# Shaping a minibinder against an RCK domain protein

Our target is an RCK N-terminal domain-containing protein from Chloroflexota: MKISIIGISQLTDFVLDNIINHSDEINIYSDSRNFDFENKNLTKKNVSIFTDKNIDDNLKKICETSDVLFFLSDSDPFNVFSYKKCLVYNPSTKSVFQITDRDIYEMYKDKKYPVISLFDLKEDDYLYLIKE

We start from this minibinder of 64 residues: RTKEEFIKIAPKALRSFINFVKEHGDSKVFGFTFEDARNIVLELFKDEPNEPIKKALEKILKEQ

Folding the sequences together gives this model.
Amino acid sequence: MKISIIGISQLTDFVLDNIINHSDEINIYSDSRNFDFENKNLTKKNVSIFTDKNIDDNLKKICETSDVLFFLSDSDPFNVFSYKKCLVYNPSTKSVFQITDRDIYEMYKDKKYPVISLFDLKEDDYLYLIKE
Amino acid sequence: RTKEEFIKIAPKALRSFINFVKEHGDSKVFGFTFEDARNIVLELFKDEPNEPIKKALEKILKEQ
């Protein structure tokens, strides 16, 4: 199973810790080098981090080659736009996206979108994509 | 959650998405448009069509 994480935030750190033992390959993409991201699992052979790739130019390929996608940046619009683009590129992909604004999060949650957030994070909200 | 709460949330969401497009729309990095932002917000409210929401969103787009 190939998991791709698009964007780095505090939520990325937590999610990586909880998925590390459920995947053969984990790829993390960020187009910002100014985020201080330290995670113990970054030293593992199945984890790669790409911080100098243009995400939008590569998003189609990332979506088409991934089994599961996490959109975890601190930018709610980026997460939503990237999620929507990936549904077009690969309609069969499994994904979740972060919304950090409580009101917007609750609206997506009520509409049954695969949305997650730090203030309401439950393992059942994303682990179901990789547990099989 | 009430329709009055949705009427307050939709303009906030659109302004946030439009601000993202302004920040990145002239850059080659992201190809998102104001129309993309509008369509995403309208899709979120599609099951509850509401003229006040549509009017508020159109006003925001005209201001751009």

Let's look at the site. The target offers a nonpolar patch made of Pro77, Phe78, Val80 and Phe81, and another around Ile104, Met107 and Tyr108. Charged target residues border them, including the acids Asp56, Asp57, Asp101 and Asp103 and the bases Lys84, Lys85 and Lys111. The binder covers this surface with two helices and their neighboring loops.

Every structure and outcome we discuss is computed, and none has been confirmed by experiment. Each trial makes a change to the best design so far and is compared with it, and only an improvement is carried forward.

## The first helix

Trial 1 is F17K. With it in place, the binder is predicted to fall far short of the starting design. The binder's Phe17 rests against the target's Pro77, Val80 and Phe81, whereas the lysine variant cannot be placed reliably on the target at all. The likely trouble is that a charged group must give up water to enter this patch, and finds no partner there in return.

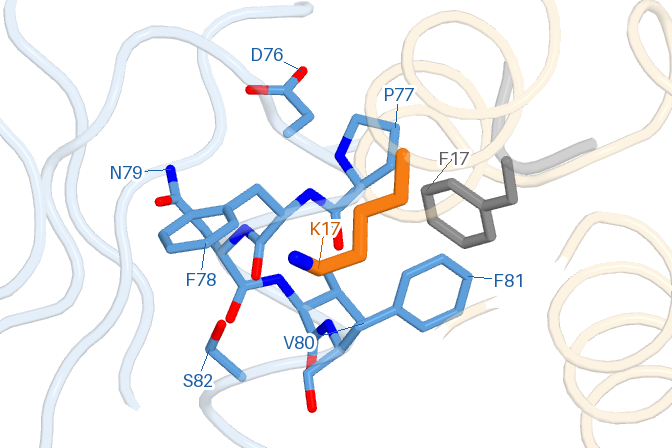
F17K laid onto the earlier pose near the target's Pro77, Val80 and Phe81, with the old side chain gray, the new one orange and target residues blue. These views use one predicted model apiece and draw its polar contacts as dashes; the description keeps to bonds found in a majority of the models.

Trial 2 is I9R. Against the target, this form is expected to perform far worse than the starting design. The binder's Ile9 lies against the target's Asp103 and Met107. Arginine forms a salt bridge with Asp103 but leaves Met107, and the binder's Lys12 loses its bridge to the target's Asp101. A new charge pair seems a poor trade when it costs nonpolar packing and disturbs an existing pair.

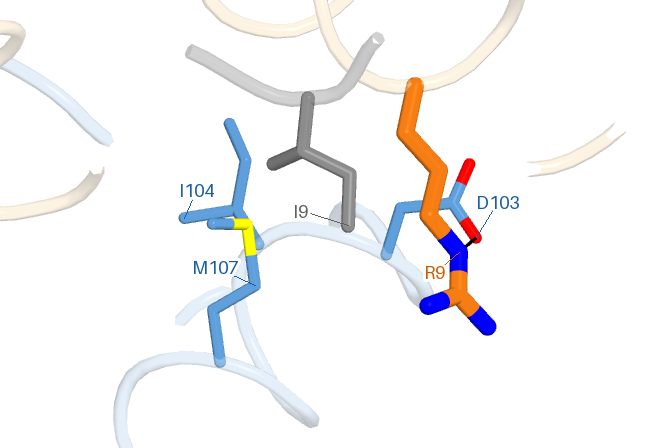
I9R with the target's Asp103, Ile104 and Met107.

## The loop between the helices

In trial 3 we try F30K, and predicted binding rises sharply, so this becomes the best design so far. The binder's Phe30 leans on the target's Asp56 and Phe78. Lys30 instead makes a salt bridge with the target's Asp57 and backbone hydrogen bonds with its Asp56 and Lys85.

The rest of the binder's loop joins in: Ser27 gains a backbone hydrogen bond to the target's Asn54, and Val29 settles against the target's Phe78 and Phe81. Lysine probably suits this acidic edge better, while its neighbor takes over the nonpolar work.

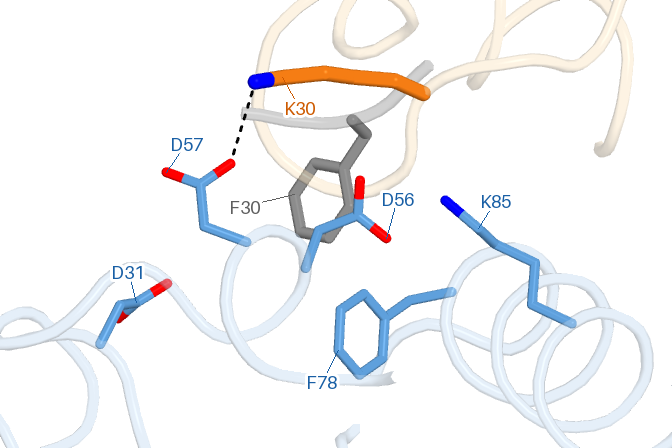
F30K with the target's Asp56, Asp57, Phe78 and Lys85.

Trial 4 is K30G. With glycine in place, the modelled binder underperforms the best design so far by a wide margin. The backbone bond to the target's Lys85 survives, but the links to its Asp56 and Asp57 disappear. The binder's Ser27 and Val29 also let go of the target's Asn54 and Phe81, respectively. So removing phenylalanine is apparently not the whole story: lysine seems to anchor a loop that flexible glycine leaves loose.

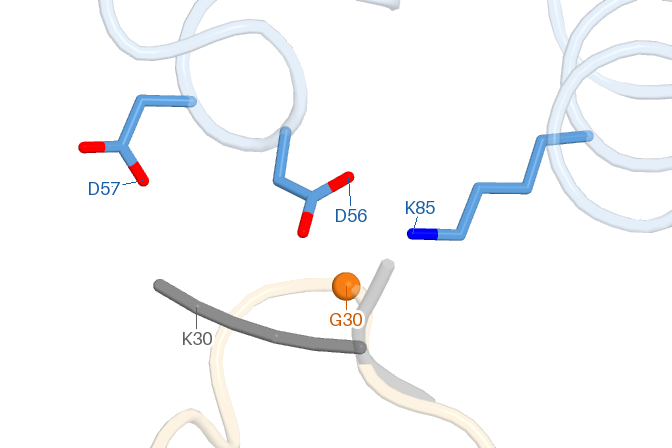
K30G with the target's Asp56, Asp57 and Lys85.

## Around the target's Phe81

Trial 5 is F17V, a form predicted to perform far worse than the best design so far. Valine still meets the target's Pro77 and Phe81 but no longer reaches Val80, and the binder's Val21 comes away from that same Phe81. Valine is short and branches right next to the backbone, so it may both underfill the space and sit poorly in a helix.

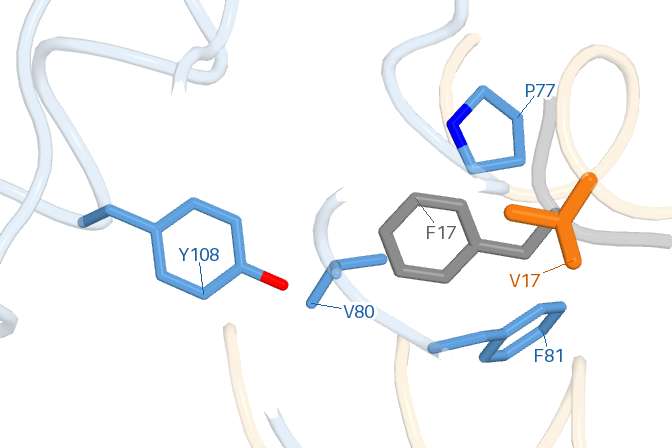
F17V with the target's Pro77, Val80, Phe81 and Tyr108.

In trial 6 we try F32D, and computed binding drops steeply. In the binder's loop, Phe32 lies against the target's Phe81 and Lys85. Aspartate holds no lasting contact, and the binder adopts a different pose. You might imagine an acid pairing with that lysine, but no such pair appears. The ring probably matters as a nonpolar surface, which suits both Phe81 and the hydrocarbon stem of a lysine.

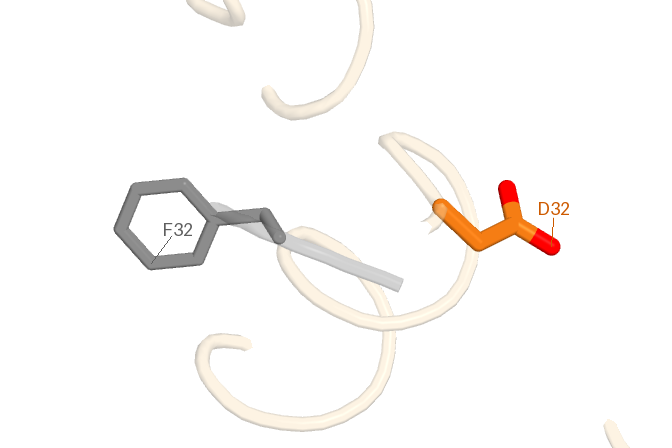
F32D, with the old binder laid onto the new pose and no target residue near enough to draw.

## The loop after the second helix

Trial 7 is E48L. With leucine in place, the binder is expected to underperform the best design so far. The binder's Glu48 forms a salt bridge with the target's Lys111, while leucine finds no regular partner. The binder's Asp47 picks up Lys111 instead, but that substitute bridge apparently does not make up the loss.

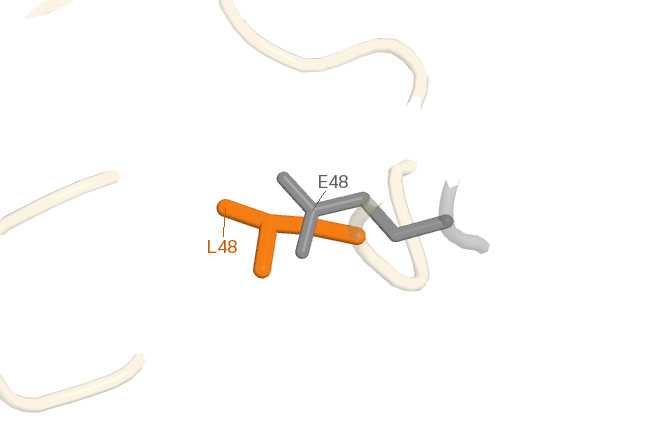
E48L, with the previous binder overlaid on the new pose and no target residue in drawing range.

## The middle of the first helix

Trial 8 is A13M. Against the target, this form is predicted to perform on a par with the best design so far, so we keep alanine. The binder's Ala13 touches the target's Ile104, and methionine extends to Tyr108 as well. Other contacts rearrange: the binder's Phe32 gains the target's Pro77, for example, while its Phe17 and Phe20 lose the target's Phe81. Gains and losses seem to cancel.

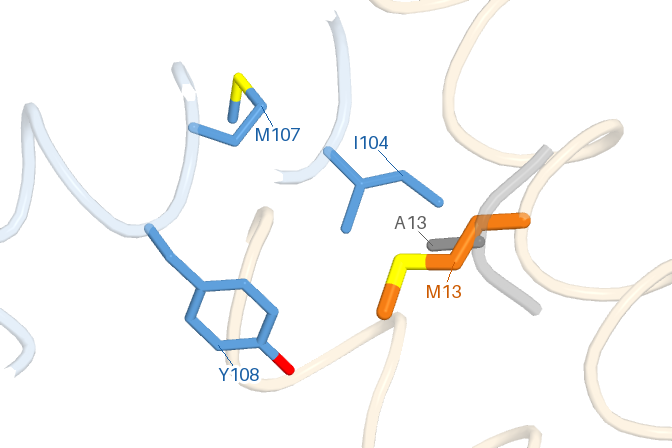
A13M with the target's Ile104, Met107 and Tyr108.

In trial 9 we try F17I, and modelled binding falls a long way. Like valine, isoleucine keeps the target's Pro77 and Phe81 and misses Val80. It is larger than valine but shares its branch at the beta carbon. That suggests being nonpolar is not enough here, and that shape matters too.

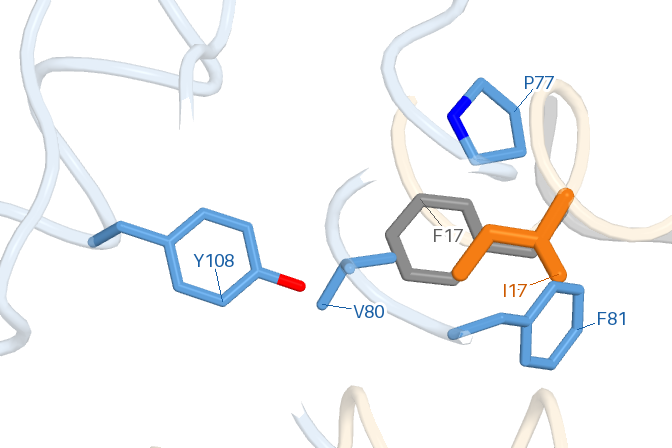
F17I with the target's Pro77, Val80, Phe81 and Tyr108.

Trial 10 is F17M. With methionine in place, the binder is predicted to outperform the best design so far, and we carry it forward alongside F30K. The binder's Met17 rests on the target's Pro77 and Phe81, and its Lys12 gains contact with the target's Ile104.

Notice that methionine gives up the target's Val80 just as valine and isoleucine do, so its contact partners do not explain the difference. Plausibly, a long, unbranched chain suits the helix and adapts to the patch better than either a branched chain or a rigid ring.

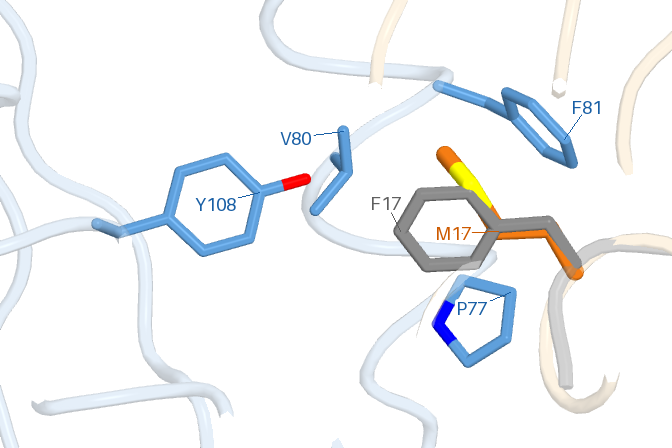
F17M with the target's Pro77, Val80, Phe81 and Tyr108.

Trial 11 is A13E, and this form is computed to perform far worse than the best design so far. Where alanine touches the target's Ile104, glutamate ends up against its Phe81, and the pose shifts. The binder's Arg1 loses its salt bridges to the target's Asp103 and Glu106, and the binder's Phe6 leaves the target's Asp110. Since methionine is tolerated here, charge is a likelier cause than size.

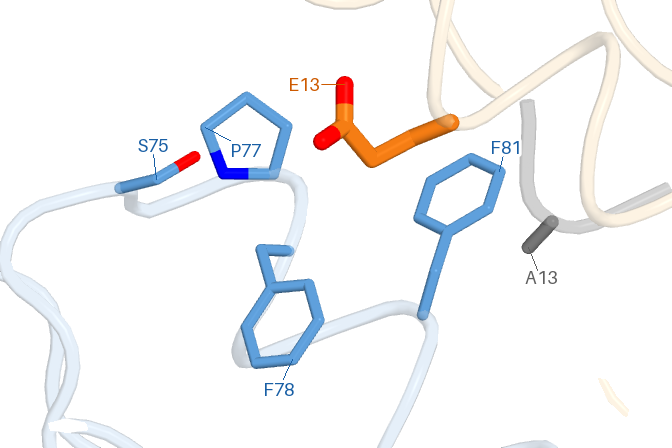
A13E, with the old binder laid onto the new pose near the target's Pro77, Phe78 and Phe81.

## The target's acidic rim

In trial 12 we try R1N, and predicted binding holds about steady, so arginine stays. The binder's Arg1 pairs with the target's Asp103 and Glu106, whereas asparagine makes no persistent contact. Salt bridges at the end of a chain may be worth little, since such residues tend to be mobile and surrounded by water.

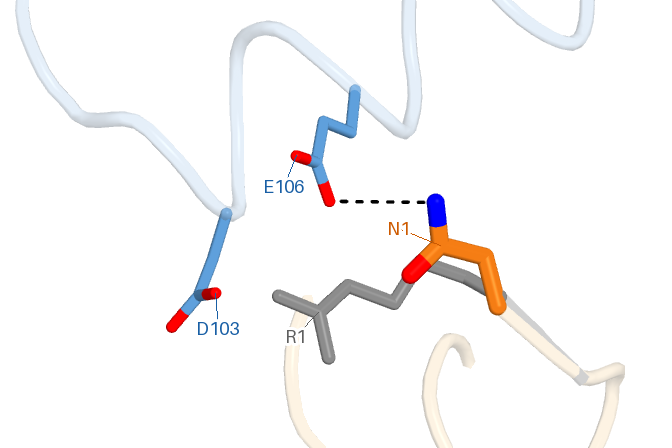
R1N with the target's Asp103 and Glu106.

Trial 13 is K28Q. With glutamine in place, the modelled binder underperforms the best design so far. Lys28, in the binder's central loop, forms a salt bridge with the target's Asp31. Glutamine only grazes the target's Asp56 and Phe78. It is still polar and fairly long, so the positive charge is probably what is missed.

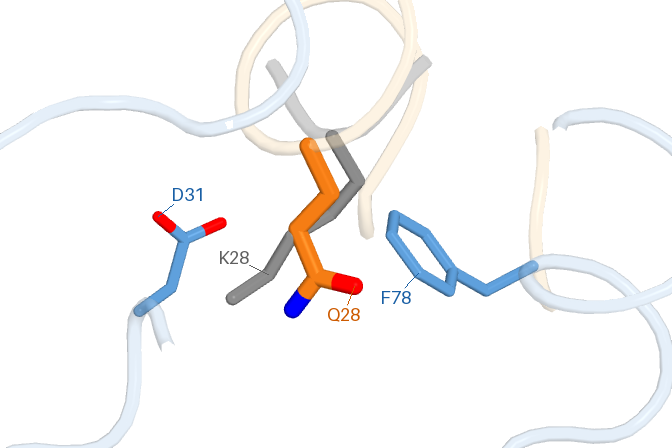
K28Q with the target's Asp31 and Phe78.

Trial 14 is K12F. Against the target, this form is expected to perform worse than the best design so far. The binder's Lys12 bridges to the target's Asp101 and Asp103 while lying along its Ile104. Phenylalanine keeps none of this, the pose shifts, and the binder's Val29 parts from the target's Phe78. Lysine's charged tip and nonpolar stem seem to match this mixed surface as a ring cannot.

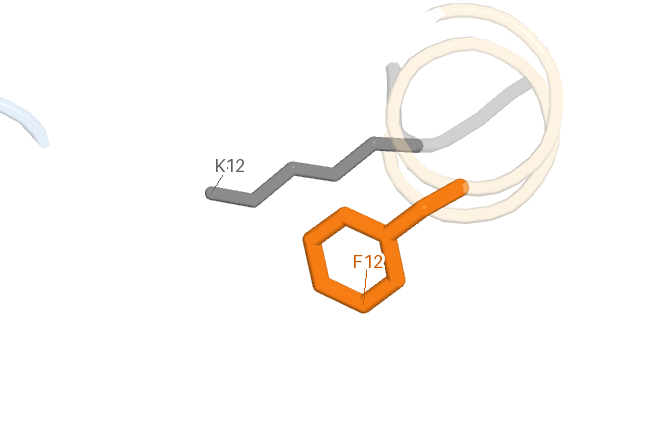
K12F, with the old binder laid onto the new pose and no target residue close enough to show.

## The target's aromatic patch and Lys111

In trial 15 we try F20I, and predicted binding drops sharply. From the binder's first helix, Phe20 spans the target's Pro77, Phe78 and Phe81. The isoleucine variant yields no trustworthy pose, so we have no new contacts to read. Presumably a smaller, branched side chain cannot replace a broad ring among these aromatic neighbors.

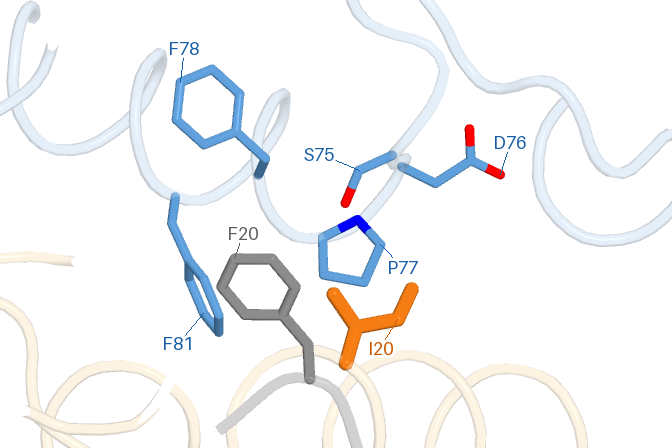
F20I laid onto the earlier pose near the target's Pro77, Phe78 and Phe81.

Trial 16 is E48Q. With it in place, the binder is predicted to underperform the best design so far. The salt bridge from the binder's Glu48 to the target's Lys111 disappears, and no stable contact replaces it. Glutamine has nearly the shape of glutamate, so this result, together with E48L, points to the negative charge as the useful feature.

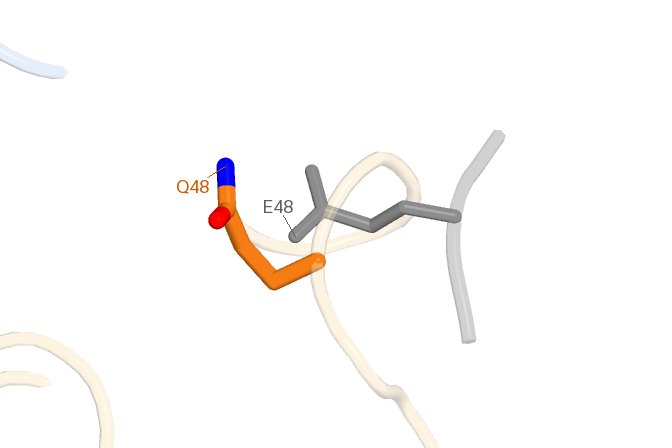
E48Q, with the previous binder overlaid on the new pose and no target residue near enough to draw.

## The whole interface

The best design overall carries F30K and F17M: RTKEEFIKIAPKALRSMINFVKEHGDSKVKGFTFEDARNIVLELFKDEPNEPIKKALEKILKEQ

It is predicted to bind far better than the starting design, and its interface is modelled with confidence.

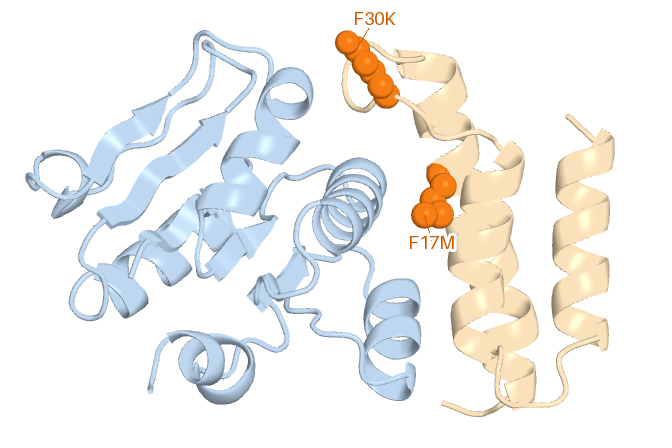
The final complex, with the target pale blue, the binder pale orange and the side chains from F17M and F30K as orange spheres.

So what does this target want from a binder? At the center, the predictions favor nonpolar side chains of particular shapes over the target's Pro77, Phe78 and Phe81. On the binder, that means flexible methionine at position 17, with phenylalanine next best, and aromatic rings at 20 and 32. Toward the target's Ile104 and Met107, they favor isoleucine at binder position 9 and a nonpolar residue, alanine or methionine, at 13.

Around the edge, they favor complementary charges. The binder's Lys30 faces the target's Asp57 and appears to secure the loop's backbone hydrogen bonds. The binder's Lys28 meets the target's Asp31, its Lys12 meets the target's Asp101 and Asp103, and its Glu48 meets the target's Lys111. The charge at binder position 1 seems dispensable.

The changes to avoid, on these predictions, are charges at binder positions 9, 13, 17 and 32, beta-branched side chains at 17 and 20, glycine at 30, and loss of the charge at 12, 28 or 48.